# Reading a nanobody interface with an addiction module antitoxin

The target is a protein annotated as an addiction module antitoxin, and the sequence used here may be just one domain of it. The site in question is mostly helical, with small contributions from strand and loop.

Target sequence: MESMKLLKTLMSIKRLCVKYEIRVLKEYKKNYKKLTLKEKDLVDEIVYRLSNNETLERKYKDHKLKGEFKELRECHVKPDLLLIYQKQDDKLILTCINIGSHSELF

Starting nanobody (VHH) sequence: EVQLVESGGGLVQPGGSLTLSCAASGFNFRVVRLAWYRQAPGKKRELVAGITLDGSTNYMDSVKGRFTISRDNAKNSVYLQMNSLRAEDTAVYYCAARRFLDPSTRYWGQGTLVTVSS

The predicted pose of the binder on its target:
Amino acid sequence: MESMKLLKTLMSIKRLCVKYEIRVLKEYKKNYKKLTLKEKDLVDEIVYRLSNNETLERKYKDHKLKGEFKELRECHVKPDLLLIYQKQDDKLILTCINIGSHSELF
Amino acid sequence: EVQLVESGGGLVQPGGSLTLSCAASGFNFRVVRLAWYRQAPGKKRELVAGITLDGSTNYMDSVKGRFTISRDNAKNSVYLQMNSLRAEDTAVYYCAARRFLDPSTRYWGQGTLVTVSS
């Protein structure tokens, strides 16, 4: 009983320390360069937190996309600045797919 | 506006110590890699020490064990403690910051002169 509880606790601590290798796609890099300094600061912090397996606060509206893009996630860096990313838990890879306003991305 | 302002340089005898400081403003200090570079007259600027977002450090071989880089995210500052200084450490020292996802964008300070001489 006590050793199983300790093992579960250690496994939970290990999951919280998981790091994802970050990859960025060409379209992300292109649109990132257009961002203001403040916007770059905001998205860099969010990507860093996601790569450390953190859960974002509700205001970022981090969620899975629907339908054909269900492997992708979207979060709101700002109300009209969206990060499109993929988080592959089996490979420990976080891919920044695109960044931009809703109209620019959809 | 992005600013990196170095201080703490000066004249010191061989074997002496100096602490360099760099105060940053105008960007999110938490999401940058920080480094100290140095450039002696007529030589290329070279990396002396670096520190990552999570505090991991790296040093050029000739300064290992003598120099320590550190960062204080609460004060938006990066430091270089230089001990056991040698004449070959004489250079202008520059603070630099790079975004961790865009290494091609680098911000530089104005530099602070360190002279190691009898």

Residues are numbered sequentially along each chain, not by an antibody scheme, and CDR1 to CDR3 are the binder's variable loops. All structures and changes in binding come from a computational model's assessment of predicted interfaces, not from measurement. Each step makes one or more substitutions in the running best, initially the starting design, and is compared with it.

## 1. What do N28D, F100L and L101D do together?

The combination is computed to be unfavorable. It adds negative charge to CDR1 and CDR3 and removes hydrophobic bulk from CDR3. Neither this variant nor the start can be placed reliably on the target, so contacts cannot explain the result. The start remains the running best.

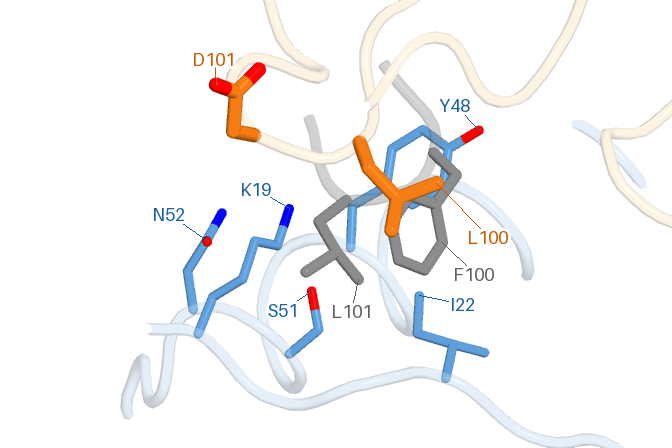
F100L and L101D, with the old binder laid onto the new pose, are shown with old side chains gray, new ones orange and target Lys19, Ile22, Tyr48, Ser51 and Asn52 blue. Throughout, dashed lines are the polar contacts of just the one model drawn; a bond that most other predictions lack is treated as absent in the text.

## 2. How does R33F affect the design?

It is predicted to bind far more tightly and becomes the running best. The binder now has a well-defined pose, with Phe33 of CDR1 resting against target Met11 and Leu16. An aromatic ring probably suits this nonpolar patch much better than arginine, whose charge is costly to bury.

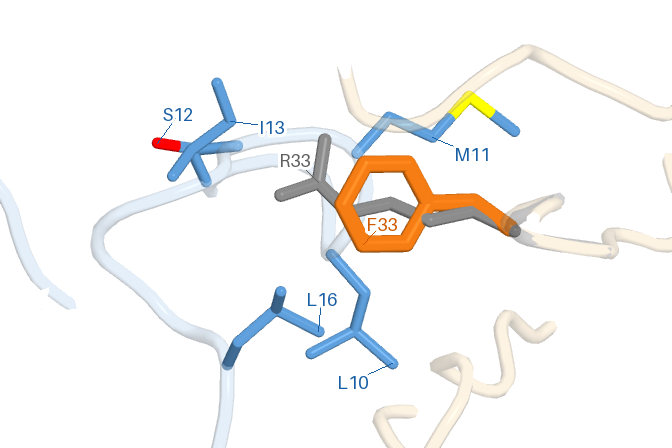
R33F is shown near target Leu10, Met11 and Leu16, with the old binder laid onto the new pose.

## 3. What comes of pairing V31R with S104D?

A stronger binder is expected, and both substitutions are carried forward. In CDR1, Val31 lies against target Asp44 and Glu45, whereas Arg31 forms a salt bridge with Glu45 and leans on Tyr48. Binder Arg30 gives up its own bridge to Glu45. In CDR3, Asp104 pairs with target Lys33, where serine has no lasting partner. Either charge pair could account for the gain.

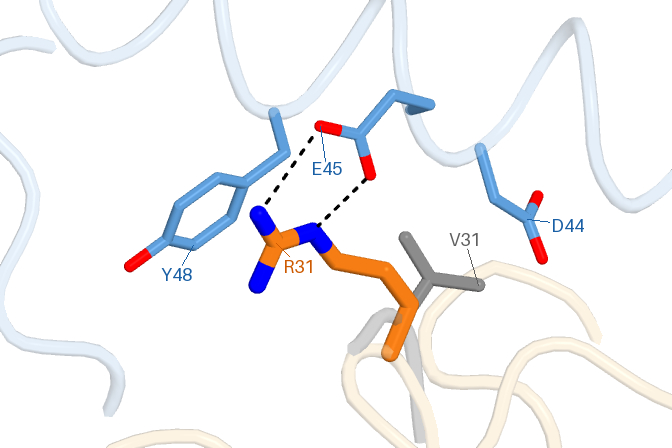
V31R is shown beside target Asp44, Glu45 and Tyr48.

## 4. How do N28L, L34M and R99G fare?

This variant is predicted to bind far more weakly and is set aside. Glycine removes the salt bridges from CDR3's Arg99 to target Asp41 and Asp44, along with its contact with Lys40. In CDR1, Leu28 loses asparagine's hydrogen bonds to target Asp41 and Glu45, while position 34 stays off the interface. The pose moves. Lost polar pairing with the acidic helix is a likely cause, though no substitution is isolated.

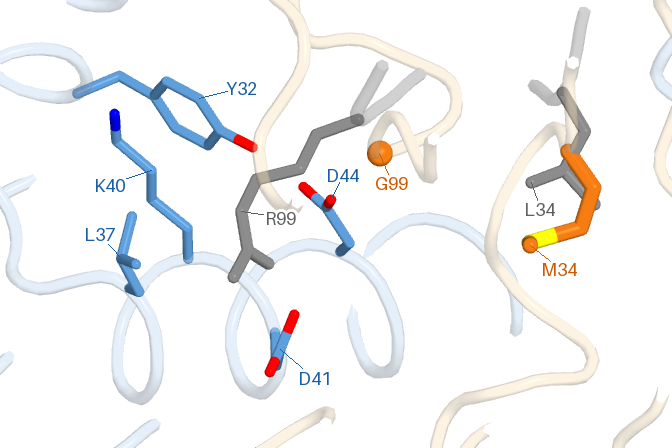
R99G and L34M are shown with target Lys40, Asp41 and Asp44.

## 5. What happens with N58W?

The substitution is computed to be unfavorable, so the running best stands. Asn58 in CDR2 grazes target Leu6 and Leu10. Tryptophan sits against Leu10, and binder Phe33 gains contact with target Ser12. These added contacts do not explain the loss, though the large ring may be awkward to accommodate.

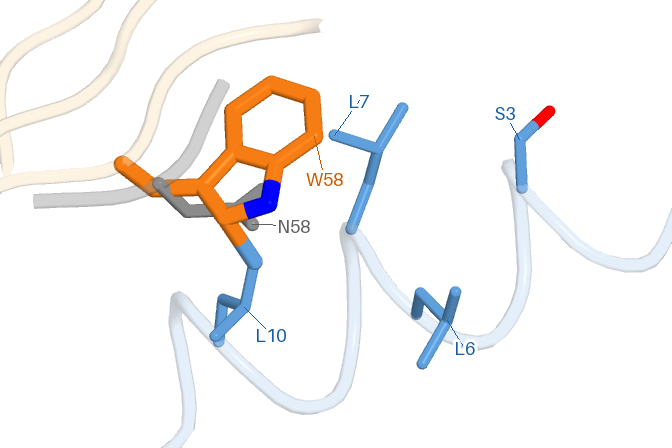
N58W is shown near target Ser3, Leu6, Leu7 and Leu10.

## 6. What is the effect of L34I with Y107L?

The pair is expected to give a weaker binder and is not kept. Ile34 in CDR1 just reaches target Met11, which binder Arg98 now lies against, while Leu107 in CDR3 loses tyrosine's faint contact with target Leu37. Such marginal changes offer no clear explanation.

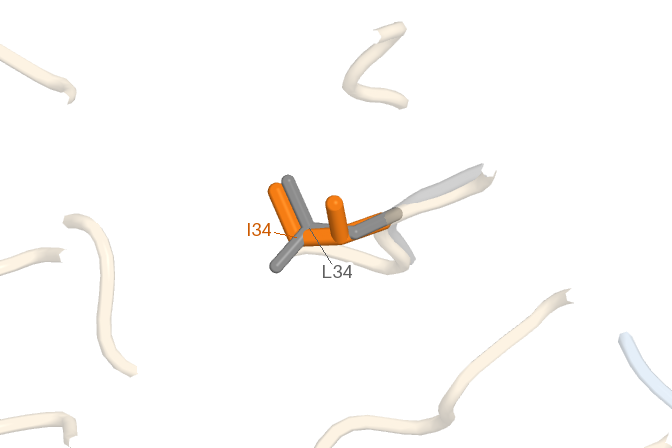
L34I is shown with no target residue close enough to be drawn.

## 7. How does R31K compare?

Binding is predicted to be far weaker, and binder Arg31 stays. Lysine retains both the salt bridge to target Glu45 and the contact with Tyr48, although the pose shifts. The contacts alone do not account for so large a drop. Positive charge appears insufficient here, and arginine's flat guanidinium group may offer better geometry.

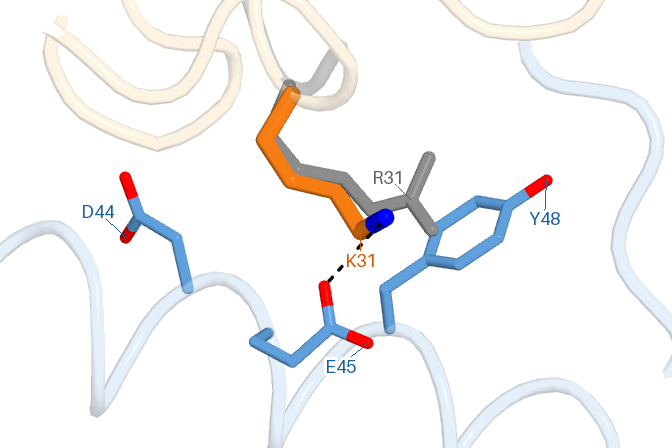
R31K is shown against target Asp44, Glu45 and Tyr48.

## 8. What follows from R31I, N58T and F100I?

Together they are computed to be strongly unfavorable, leaving the running best unchanged. Binder Ile31 lies against target Asp44, Glu45 and Tyr48 but cannot form a salt bridge. Phe100 in CDR3 touches target Ile22, Asp44 and Tyr48, whereas isoleucine keeps only Tyr48. Binder Thr58 merely brushes target Leu6. The lost charge pair and aromatic packing are both plausible causes.

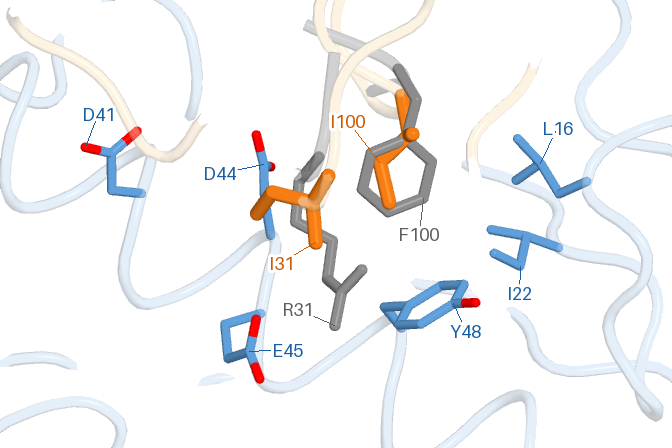
F100I and R31I are shown with target Ile22, Asp44, Glu45 and Tyr48.

## 9. Where do N28L, R31I and T105S lead?

They yield a design expected to be a weaker binder, which is dropped. Binder Leu28 keeps a backbone hydrogen bond to target Asp41, but neither it nor Ile31 can bond with target Glu45. Position 105 in CDR3 stays out of contact. In the shifted pose, binder Arg30 takes over the bridge to Glu45, which may soften the loss.

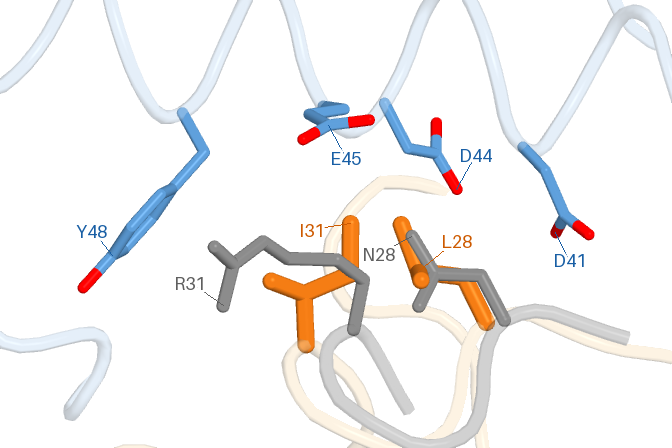
R31I and N28L are shown beside target Asp41, Asp44, Glu45 and Tyr48.

## 10. What do F33N and I51Y change?

This design is predicted to bind more weakly, so neither is retained. Binder Asn33 loses phenylalanine's hold on target Met11 and Leu16, while position 51 in CDR2 has no lasting contact before or after. The pose shifts, and binder Asp54 leaves target Cys17. The result fits a need for nonpolar packing at position 33, though I51Y could contribute.

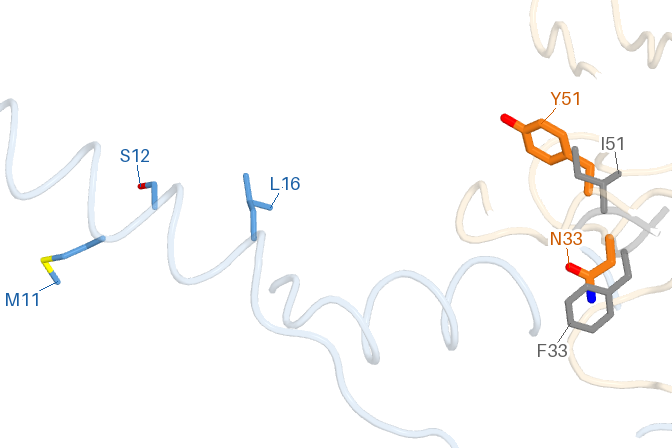
F33N and I51Y are shown with target Met11, Ser12 and Leu16.

## 11. How does the design respond to N28G and D102M?

The pair is computed to be unfavorable and goes no further. Binder Gly28 keeps only the backbone hydrogen bond to target Asp41, losing the bond to Glu45. In CDR3, Asp102 touches target Tyr32, and methionine also reaches Tyr28 and Lys29 in an altered pose. The wider packing may not repay the loss of the polar side chains.

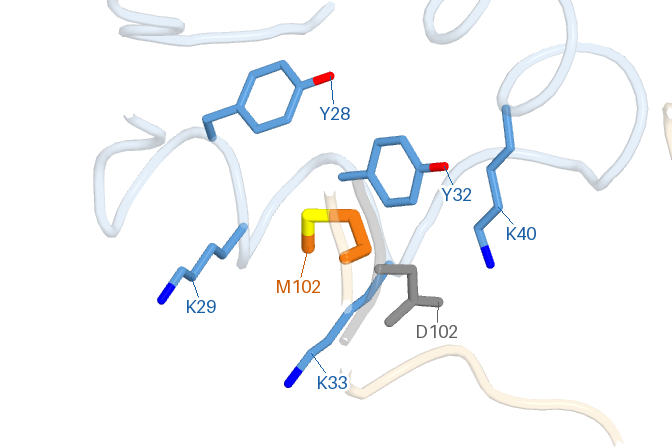
D102M is shown near target Tyr28, Lys29, Tyr32 and Lys33.

## 12. What results from N28L, R98Q and F100W?

A weaker binder is expected, and the running best holds. As the pose moves, binder Trp100 keeps target Ile22 and Tyr48, leaves Asp44, and adds Val18, Val47 and Lys14, the last with a backbone hydrogen bond. However, binder Leu28 loses the hydrogen bond to target Glu45, and Gln98 in CDR3 loses arginine's light touch on target Met11. Tryptophan's own effect cannot be separated from these.

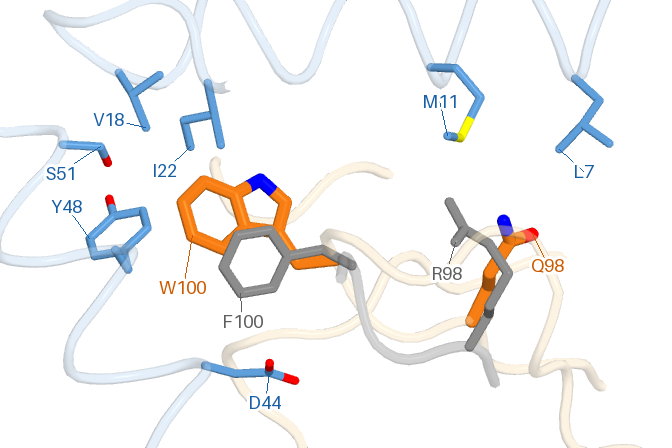
F100W and R98Q are shown with target Met11, Val18, Ile22 and Tyr48.

## 13. What does G50M do?

It is predicted to make the nanobody bind more weakly, so glycine stays. Gly50 in CDR2 has no stable target contact, whereas methionine reaches target Leu10 and Met11. That packing does not explain the outcome, but a long side chain here might crowd its neighbors.

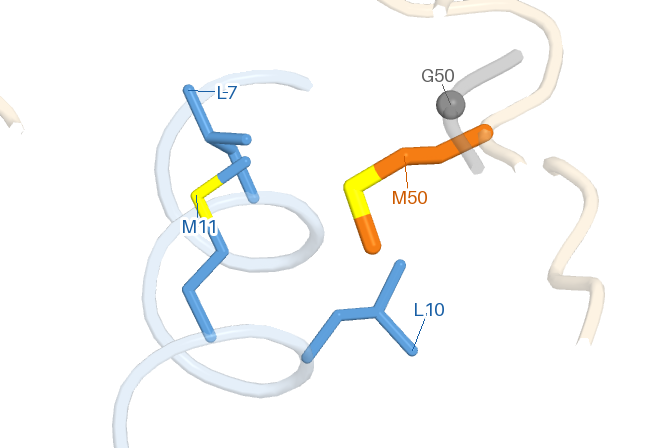
G50M is shown beside target Leu7, Leu10 and Met11.

## 14. How do F27V and D102S play out?

They are computed to be strongly unfavorable and are discarded. Position 27 in CDR1 still skims target Asp41, and binder position 102 still rests on target Tyr32, so the contacts leave the drop unexplained. Phe27 may support the shape of its loop, and Asp102's charge may matter near target Lys33.

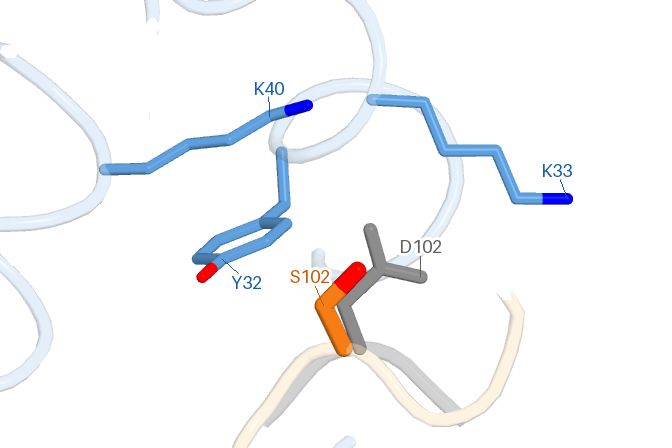
D102S is shown with target Tyr32, Lys33 and Lys40.

## 15. What about R31I together with D54H?

The variant is expected to be a far weaker binder and is not carried forward. In CDR2, Asp54 touches target Leu16 and Cys17, while histidine touches Cys17 and Tyr48 and hydrogen-bonds to the Cys17 backbone. Binder Ile31 gives up the salt bridge to target Glu45 and the contact with Tyr48. Those losses may dominate, but R31I is never tested alone.

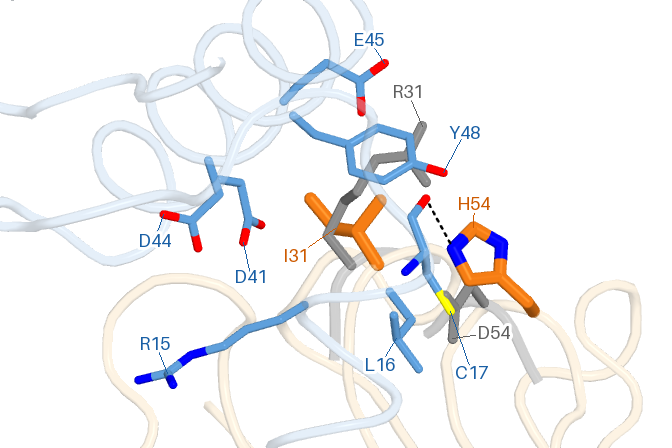
D54H and R31I are shown near target Leu16, Cys17, Glu45 and Tyr48.

## 16. What is the outcome of N28G, F33W and L53A?

The set is predicted to weaken binding, so the running best remains. The pose changes, and binder Trp33 fails to hold target Met11 and Leu16. Ala53 in CDR2 loses leucine's contact with target Tyr48, and binder Gly28 loses the bond to target Glu45. Tryptophan may be too large for position 33, although the two shortened side chains could also be responsible.

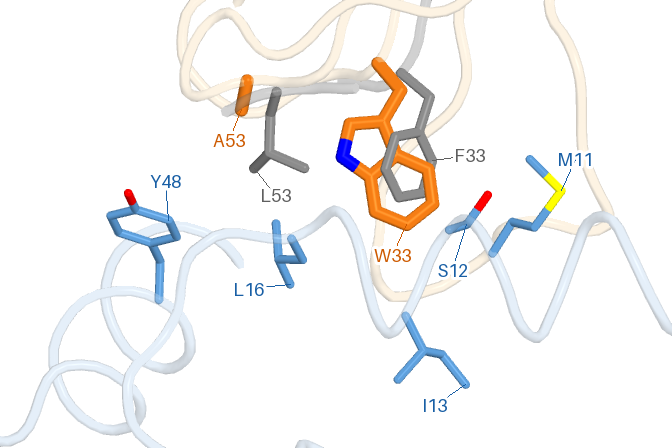
F33W and L53A are shown with target Met11, Leu16 and Tyr48.

## 17. How does T52L fare?

This substitution is computed to be unfavorable and is left behind. Thr52 in CDR2 only grazes target Leu10, while leucine lies against Leu10 and Arg15. The added contact does not explain the result, though the position may suit a smaller, polar side chain.

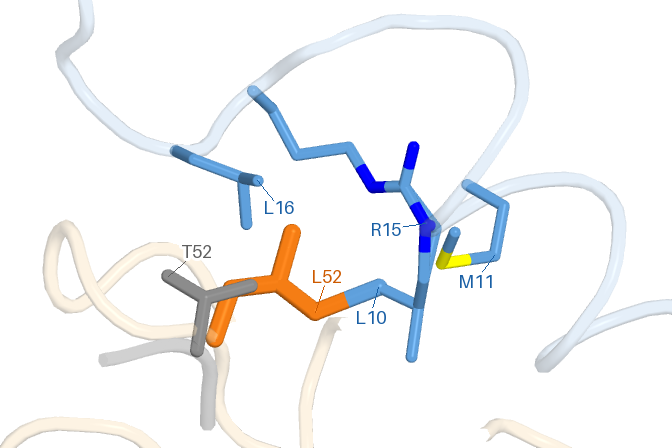
T52L is shown beside target Leu10, Met11, Arg15 and Leu16.

## 18. What difference does F27Y make?

The design is predicted to bind far more weakly, so binder Phe27 stays. Tyrosine trades a faint contact with target Asp41 for packing against Leu37. Nearby, binder Asn28 stops packing against target Asp41, and binder Arg30 bridges to target Glu45. Farther off, binder Asp61 approaches the like-charged target Glu2. The extra hydroxyl may disturb CDR1, consistent with the structural role suggested in step 14.

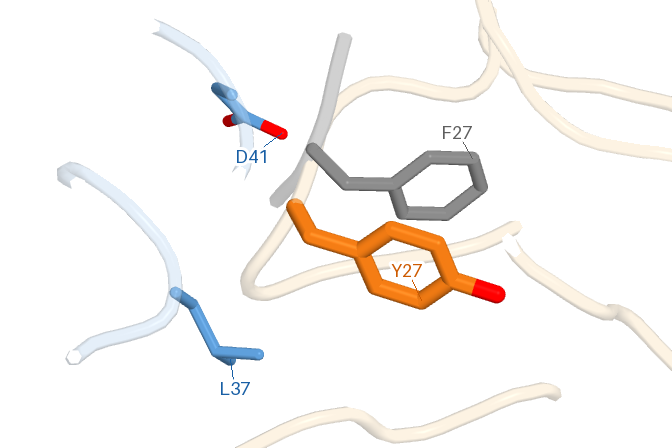
F27Y is shown near target Leu37 and Asp41.

## 19. What do T52S, N58T and R106I do together?

They are computed to be favorable, giving a new running best. Binder Ser52 replaces threonine's light touch with a hydrogen bond to the backbone of target Leu10 and contact with Arg15. Binder Thr58 settles against target Leu6 and Leu10, which asparagine only brushes, while position 106 in CDR3 stays off the interface. Binder Phe33 also gains target Leu10, and framework Leu47 engages target Ser3. A closer CDR2 fit is plausible, but no single substitution can take the credit.

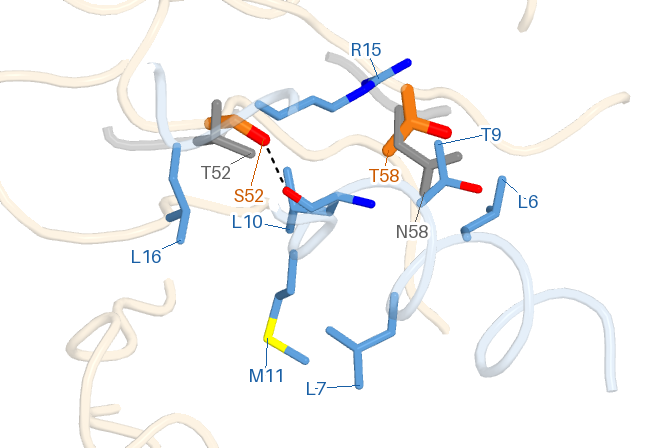
N58T and T52S are shown with target Leu6, Leu10 and Arg15.

## Which design ranks highest overall?

The design from step 19 ranks highest, carrying V31R, R33F, T52S, N58T, S104D and R106I. It is predicted to bind far more tightly than the start, with a confidently modelled interface.

Final sequence: EVQLVESGGGLVQPGGSLTLSCAASGFNFRRVFLAWYRQAPGKKRELVAGISLDGSTTYMDSVKGRFTISRDNAKNSVYLQMNSLRAEDTAVYYCAARRFLDPDTIYWGQGTLVTVSS

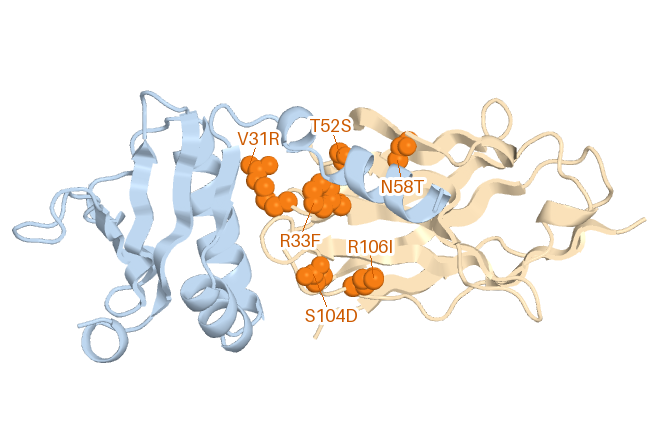
The whole final complex is shown with the target pale blue, the binder pale orange and side chains that differ from the start as orange spheres.

## What does this target want from a binder?

The predictions favor a nonpolar ring against target Leu10, Met11 and Leu16. Binder Phe33 provides it, and accounts for the only gain traced to a single substitution. Nearby, they favor small hydroxyl-bearing residues, with Ser52 and Thr58 supported as part of a combination.

Along the target's acidic helix, the predictions favor specific polar partners: binder Arg31 for Glu45, Arg99 for Asp41 and Asp44, and Asn28 beside Asp41. Hydrophobic binder residues fill in around these, with Leu53 and Phe100 on target Leu16 and Tyr48, and Leu101 on target Tyr32 and Val47. An acidic CDR3 residue seems to suit target Lys33, whose partner in the final model is Asp102 rather than Asp104.

The predictions argue against lysine at binder position 31, tyrosine at 27, and added bulk at 50, 52 or 58. Less directly, they disfavor giving up Asn28, Phe33 or Arg99. Several variants touch more of the target yet are predicted to bind more weakly, so matching size, shape and charge appears to matter more than simply adding contact.